The chemical problem at this site was how to cover exposed hydrophobic side chains set among charged ones. The target, a peptidylprolyl isomerase from Cafeteria roenbergensis, presented a face of strands and a short helix where phenylalanines and valines lay beside lysine, arginine and glutamate.

Target sequence: MREALQAAADGGARGARSEELASATEFDTGAAFSVNTTFKPKRCSGQLASPGHRVRIHYVGKFVHDSKVFASSFHTGSVPYRMVLGDPSELEAWNVGIEGMCPNERRSIVSPWNMAYGAKGNAKVGVPPKADVKFFIELVSVSERPAPGFSHLAKSRSEDL

Starting binder sequence: RSRLERLFGGIPGRRLRRIFEKLAKRIYNGLSEKSFQKYLNQLVEIVRTAKSEEERDRRVMDLLVEAFVQLEEEEAENGVQEEDEAAQ

Co-folded model of the target and the binder:
Amino acid sequence: MREALQAAADGGARGARSEELASATEFDTGAAFSVNTTFKPKRCSGQLASPGHRVRIHYVGKFVHDSKVFASSFHTGSVPYRMVLGDPSELEAWNVGIEGMCPNERRSIVSPWNMAYGAKGNAKVGVPPKADVKFFIELVSVSERPAPGFSHLAKSRSEDL
Amino acid sequence: RSRLERLFGGIPGRRLRRIFEKLAKRIYNGLSEKSFQKYLNQLVEIVRTAKSEEERDRRVMDLLVEAFVQLEEEEAENGVQEEDEAAQ
């Protein structure tokens, strides 16, 4: 319980503002999670997006606070992103918001930070701590069967909940 | 329709043009006339002013993404839309 106060005094005015700057740099807008369908084809052809299945999506992500785009599948060669739905390594906002999509359906997903990049953000994609985000998702395709090694996600629905 | 062909007929590189034709057709056909004209003017400016193919392609892709966001905002206000040109 020593000289924490003296270290702050040496930093002068800059040290004193760091706590306010940390609060001011949080990009938490208080957004609630929501999903909104913006386009849906007349007939669903094929498998709906279901846990355990591989999905291919186009996406655009932007920050809620300033509407700046921070990521898109178009910037990576316009190749759809591939993920297994329900995989805990993927964004929770995507796992929840994509489930039930029909191929060619588009949705917008507003996500609080705790369902996206979390308290630490992600410096590699330029996402600050506690950033609320909005995603625009287009489902390109869904695999007919669960991906290899992910069949347990497709079957676990009937056991636990 | 001819405006979309004039738009993409000026872009060099058949592969890049083919990618943009598919994506932009969905986007630019769905935009309001005001938004379409805004993005068309910006595209022309990018083609005129870019100093390299890398810069041009990057700026065109940024513009396409912004147009896609604008389309989704406009579709949200107009309600869910049906399948596009396959249905005529």

The binder was an 88-residue miniprotein that met the target with its second and fourth helices. All structures and binding outcomes here came from computational prediction, and none was measured. Each round was compared with the baseline, the best design up to that point.

Round 1 changed the binder's Gln70 to Glu, at a fourth-helix position with no lasting target contact. With this substitution applied, predicted binding was enhanced, and it entered the baseline. Glu70 also stayed clear of the target. Elsewhere, binder Glu73, Glu75 and Gln88 gained contacts with target Phe136, Thr38 and Arg43, respectively, so any benefit was probably indirect.

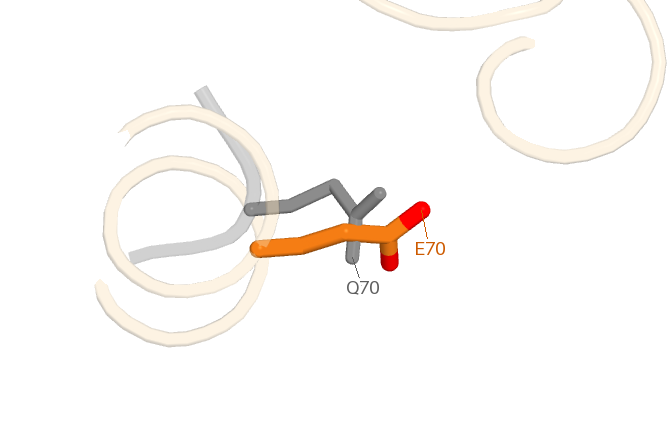
Gln70 to Glu, with no target residue near enough to draw; close-ups show the old side chain in gray, the new in orange and target residues in blue. These views use one predicted model apiece and draw its polar contacts as dashes; the description keeps to bonds found in a majority of the models.

Round 2 changed Val80 to Pro in the binder's tail loop, where valine grazed target Thr37 and Thr38. This made for an essentially unchanged binder in the prediction and was not kept. Proline held no steady contact and the Gln88 contact lapsed, suggesting that neither spot mattered much.

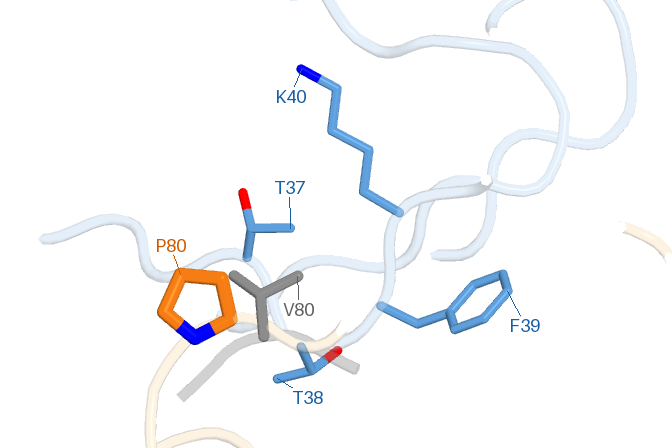
Val80 to Pro, with target Thr37, Thr38, Phe39 and Lys40.

Round 3 changed the binder's Leu23 to Ala in the second helix, where leucine rested against target Phe74. Built into the baseline, the substitution loosened modelled binding and was dropped. Alanine still reached Phe74, but in this pose its methyl group probably covered the ring less well.

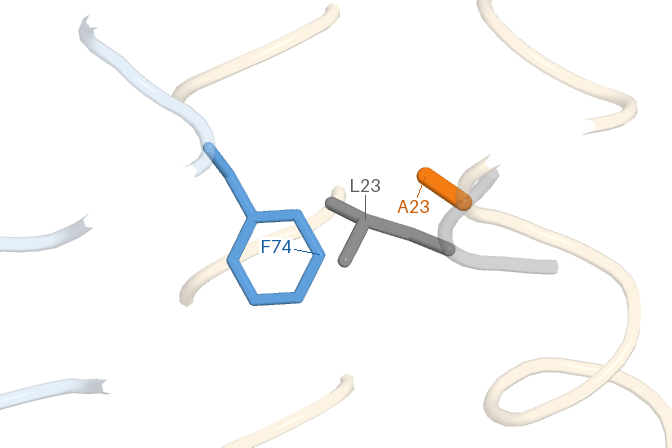
Leu23 to Ala beside target Phe74, with the old binder laid onto the new pose.

Round 4 changed the binder's Val65 to Ala. This fourth-helix valine nestled among target Val60, Val69, Phe74 and His75. With alanine there, predicted binding was greatly reduced, and the baseline stood. The binder could no longer be placed with confidence, perhaps because this version of the interface depended on valine to fill that hydrophobic hollow.

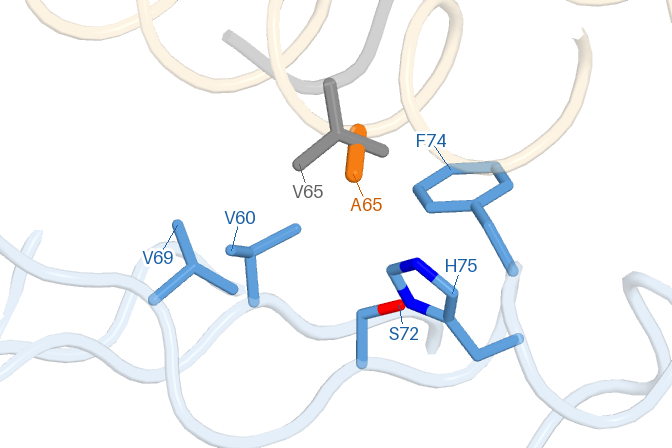
Val65 to Ala, with target Val60, Val69, Ser72, Phe74 and His75.

Round 5 changed Asp84 to Ser in the binder's tail, where aspartate brushed target Lys42. The result was a binder predicted to be about as good, and it was set aside. Serine found no regular partner, so the fleeting approach of opposite charges had apparently contributed little.

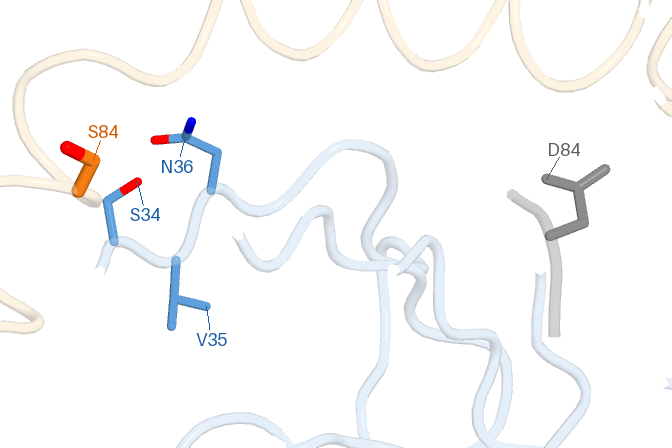
Asp84 to Ser near target Ser34, Val35 and Asn36, with the old binder laid onto the new pose.

Round 6 combined Lys22 to Leu in the binder's second helix with Met61 to Phe in its fourth. The lysine skimmed target Ser78, and the methionine lay against target Phe74 and His75. Together the substitutions sharply loosened computed binding and were discarded. No reliable pose emerged. A rigid ring might have crowded the target's helix, but the two effects could not be separated.

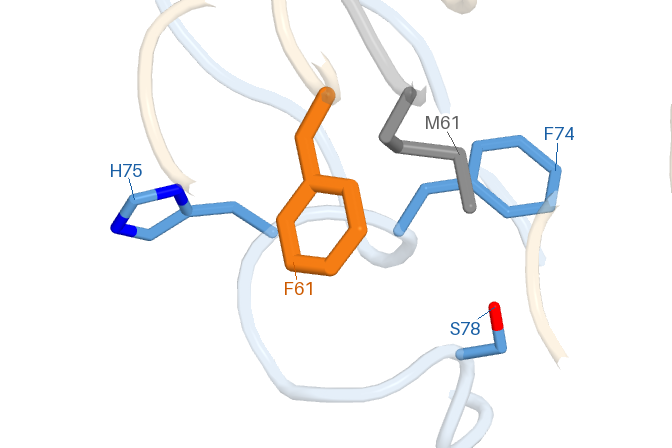
Met61 to Phe, with target Phe74, His75 and Ser78.

Round 7 paired the binder's Glu73 to Asn with Glu83 to Asp. Glu73, in the fourth helix, formed a salt bridge with target Lys62 and touched Phe136, while Glu83, in the tail, grazed target Phe39, Lys40 and Lys42. With both applied, predicted binding was much reduced, and neither was kept. The pose became uncertain. Losing the salt bridge was a plausible cause, though the tail substitution could also have contributed.

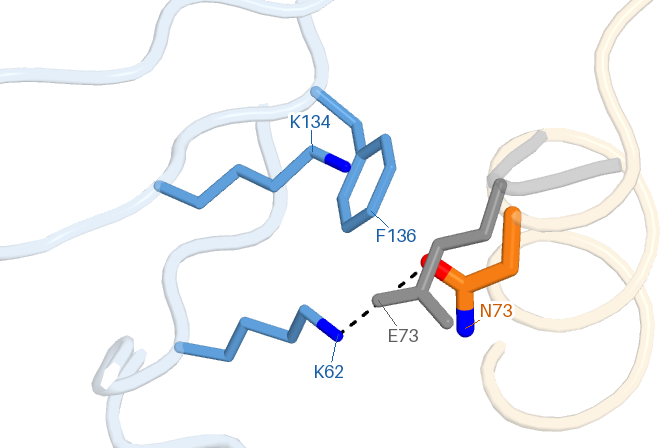
Glu73 to Asn, with target Lys62, Lys134 and Phe136.

Round 8 changed the binder's Val69 to Phe in the fourth helix, where valine contacted target Lys62 and Phe136. This made for a comparable binder by prediction, so valine stayed. The binder adopted a different pose, with the ring against target Val60, Arg106 and Phe136. The extra bulk seemed to be accommodated by repositioning, without net gain.

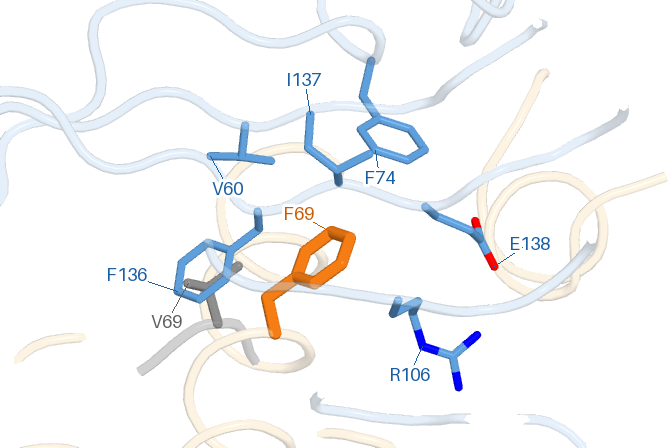
Val69 to Phe among target Val60, Phe74, Arg106 and Phe136, with the old binder laid onto the new pose.

Round 9 changed the binder's Glu72 to Ile. This fourth-helix glutamate hydrogen-bonded to target Thr38, formed a salt bridge with Arg106 and lay against Phe136. The substitution tightened predicted binding substantially and joined the baseline. Isoleucine met the same target residues through nonpolar contact, and the pose shifted. Binder Phe68 gained target His58, Tyr59 and Phe74, while binder Met61 drew away from Phe74 and Glu73 lost its bridge to Lys62. A hydrophobic side chain probably suited the Phe136 ring and the aliphatic stem of Arg106 better than a carboxylate, which is costly to bury.

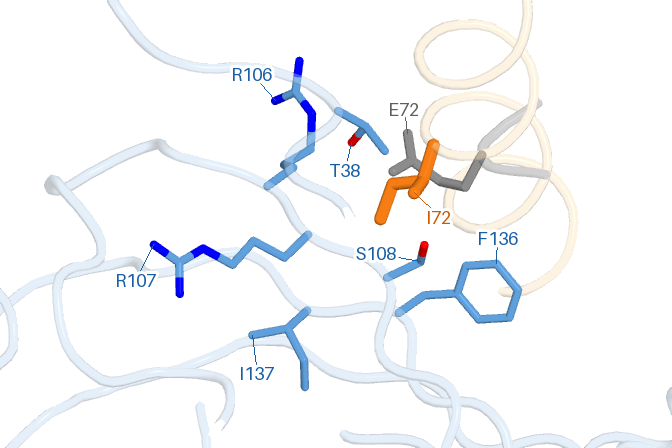
Glu72 to Ile, with target Thr38, Arg106, Ser108 and Phe136.

Round 10 returned to Leu23 to Ala, with the binder's leucine still resting on target Phe74. On this baseline, predicted binding was enhanced, and the substitution was carried forward. Alanine only skimmed target His58 and Phe74, but binder Ile27 now reached Phe74 and binder Phe68 reached Ile137. Leucine had presumably been useful in the earlier pose but hindered close approach in the shifted one.

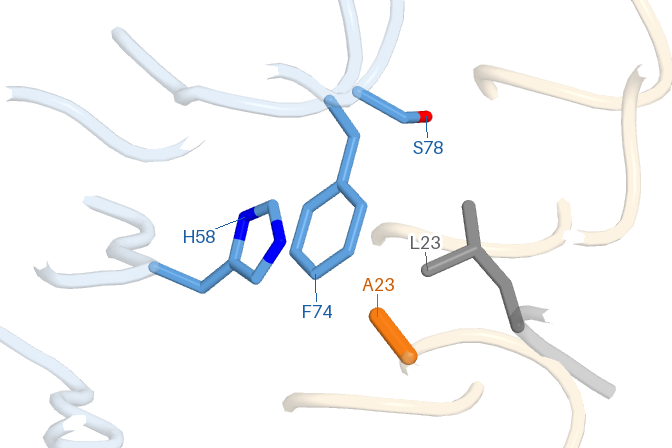
Leu23 to Ala, with target His58, Phe74 and Ser78.

Round 11 combined the binder's Met61 to Glu and Val65 to Ala. Methionine by then only brushed target Phe74, His75 and Ser78, while valine still contacted target Val60, Val69, Phe74 and His75. The pair made for a better predicted binder and became part of the baseline. Glu61 lay against Phe74 and His75, and Ala65 retained only Phe74. In the second helix, binder Ile19 gained target Ser78 and Val79, and Phe20 gained Ser78. The binder may have settled closer to that target loop. Neither substitution could be credited alone, but the cost of alanine in round 4 evidently depended on its surroundings.

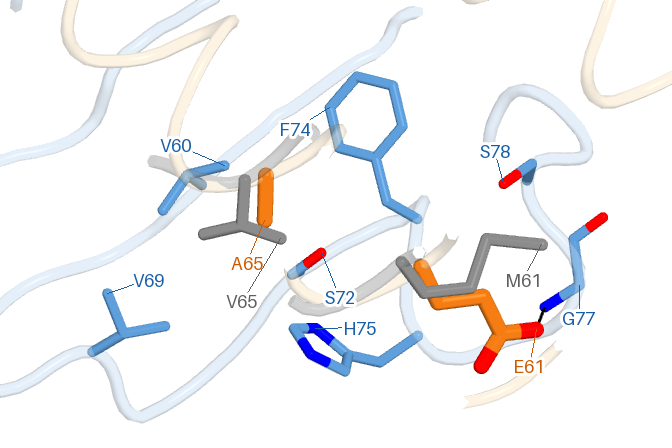
Met61 to Glu and Val65 to Ala, with target Val60, Val69, Phe74, His75 and Ser78.

Round 12 revisited Val80 to Pro, with the binder's valine now grazing only target Thr37. The substitution preserved modelled binding and was not adopted. Proline brushed Thr37 and Thr38, while binder Ile19 lost target Val79 and binder Arg26 lost target Val140. This tail position again appeared tolerant.

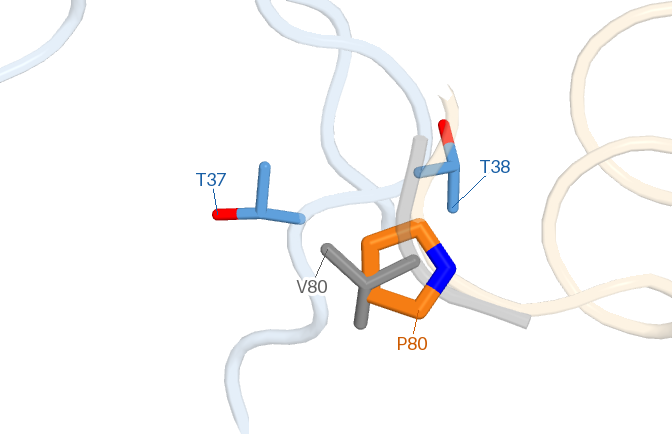
Val80 to Pro, with target Thr37 and Thr38.

Round 13 changed the binder's Arg58 to Glu, at a fourth-helix position without a persistent target partner. With the charge reversed, predicted binding was maintained, and the baseline stood. Glutamate likewise made no lasting contact, which probably explained the indifference.

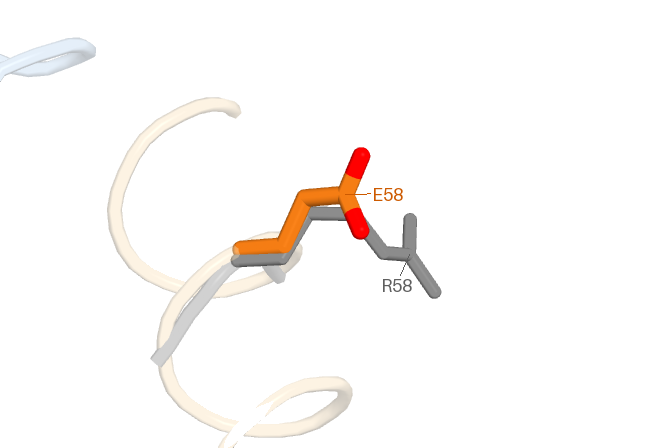
Arg58 to Glu, with no target residue near enough to draw.

Round 14 changed Glu82 to Gln in the binder's tail, where glutamate glanced off target Lys40 and Lys42. This made for a similar binder in the calculation and was not retained. Glutamine settled against target Phe39, perhaps exchanging one marginal interaction for another.

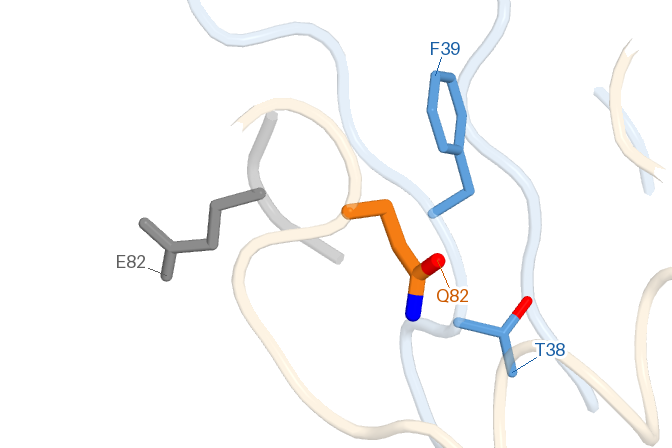
Glu82 to Gln near target Thr38 and Phe39, with the old binder laid onto the new pose.

Round 15 changed the binder's Glu73 to Arg, where glutamate still leaned on target Phe136. The substitution loosened predicted binding and was rejected. Arginine held no steady contact, and binder Ile19, Phe20 and Arg26 lost contacts too. A positive charge was probably unwelcome near target Lys62 and Lys134, both salt-bridge partners of Glu73 in the starting design.

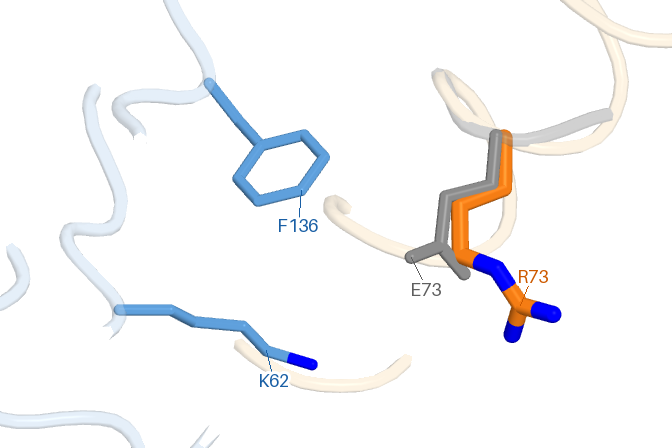
Glu73 to Arg, with target Lys62 and Phe136.

Round 16 changed the binder's Asp57 to Asn, at a fourth-helix position that did not engage the target. With it applied, computed binding was maintained, and aspartate stayed. Asparagine also remained out of contact, and the loss of binder Arg26's contact with target Val140 carried no evident cost.

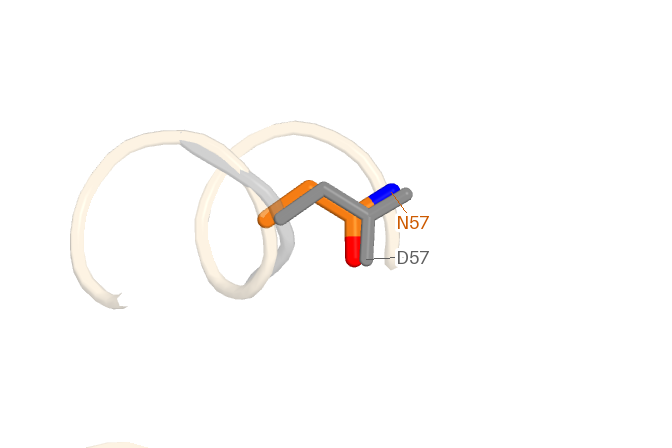
Asp57 to Asn, with no target residue near enough to draw.

The best design overall was that of round 11, carrying Leu23 to Ala, Met61 to Glu, Val65 to Ala, Gln70 to Glu and Glu72 to Ile. It was predicted to bind far better than the start, with a confidently modelled interface.

Final binder sequence: RSRLERLFGGIPGRRLRRIFEKAAKRIYNGLSEKSFQKYLNQLVEIVRTAKSEEERDRRVEDLLAEAFVELIEEEAENGVQEEDEAAQ

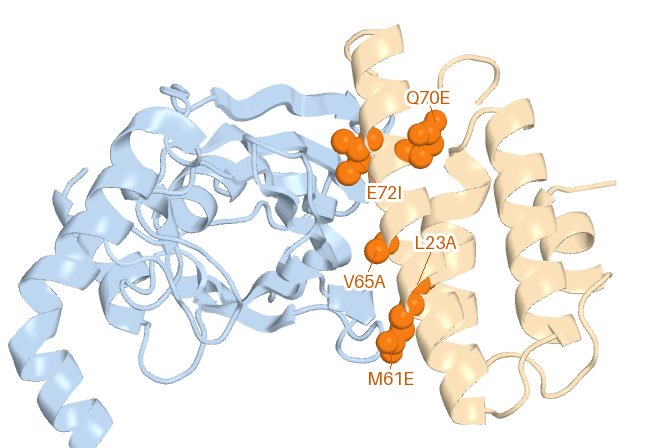
The final complex, with the target pale blue, the binder pale orange and side chains that differ from the start as orange spheres.

For this target, the predictions favored a hydrophobic center on the binder's fourth helix: aromatic Phe68 spanning target Val60, Phe74 and Phe136, with branched Val69 and Ile72 against Phe136. Binder Ile27 and Leu64 helped cover target Phe74, while Ile19 and Phe20 met the target loop at Ser78. Small side chains at binder positions 23 and 65 were favored only after Ile72 had shifted the pose, and Ala65 only in company with Glu61.

Around that center, the preferred model placed complementary polar groups: binder Arg26 with target Glu138 and Asn104, binder Asp62 with target His75, and binder Glu75 with target Arg106 and Thr38. Glutamate was also favored at binder positions 70 and 73. The predictions argued against glutamate at 72, arginine at 73, and the pairs Leu22 with Phe61 and Asn73 with Asp83. Single substitutions in the tail or at binder positions 57 and 58 offered no expected gain.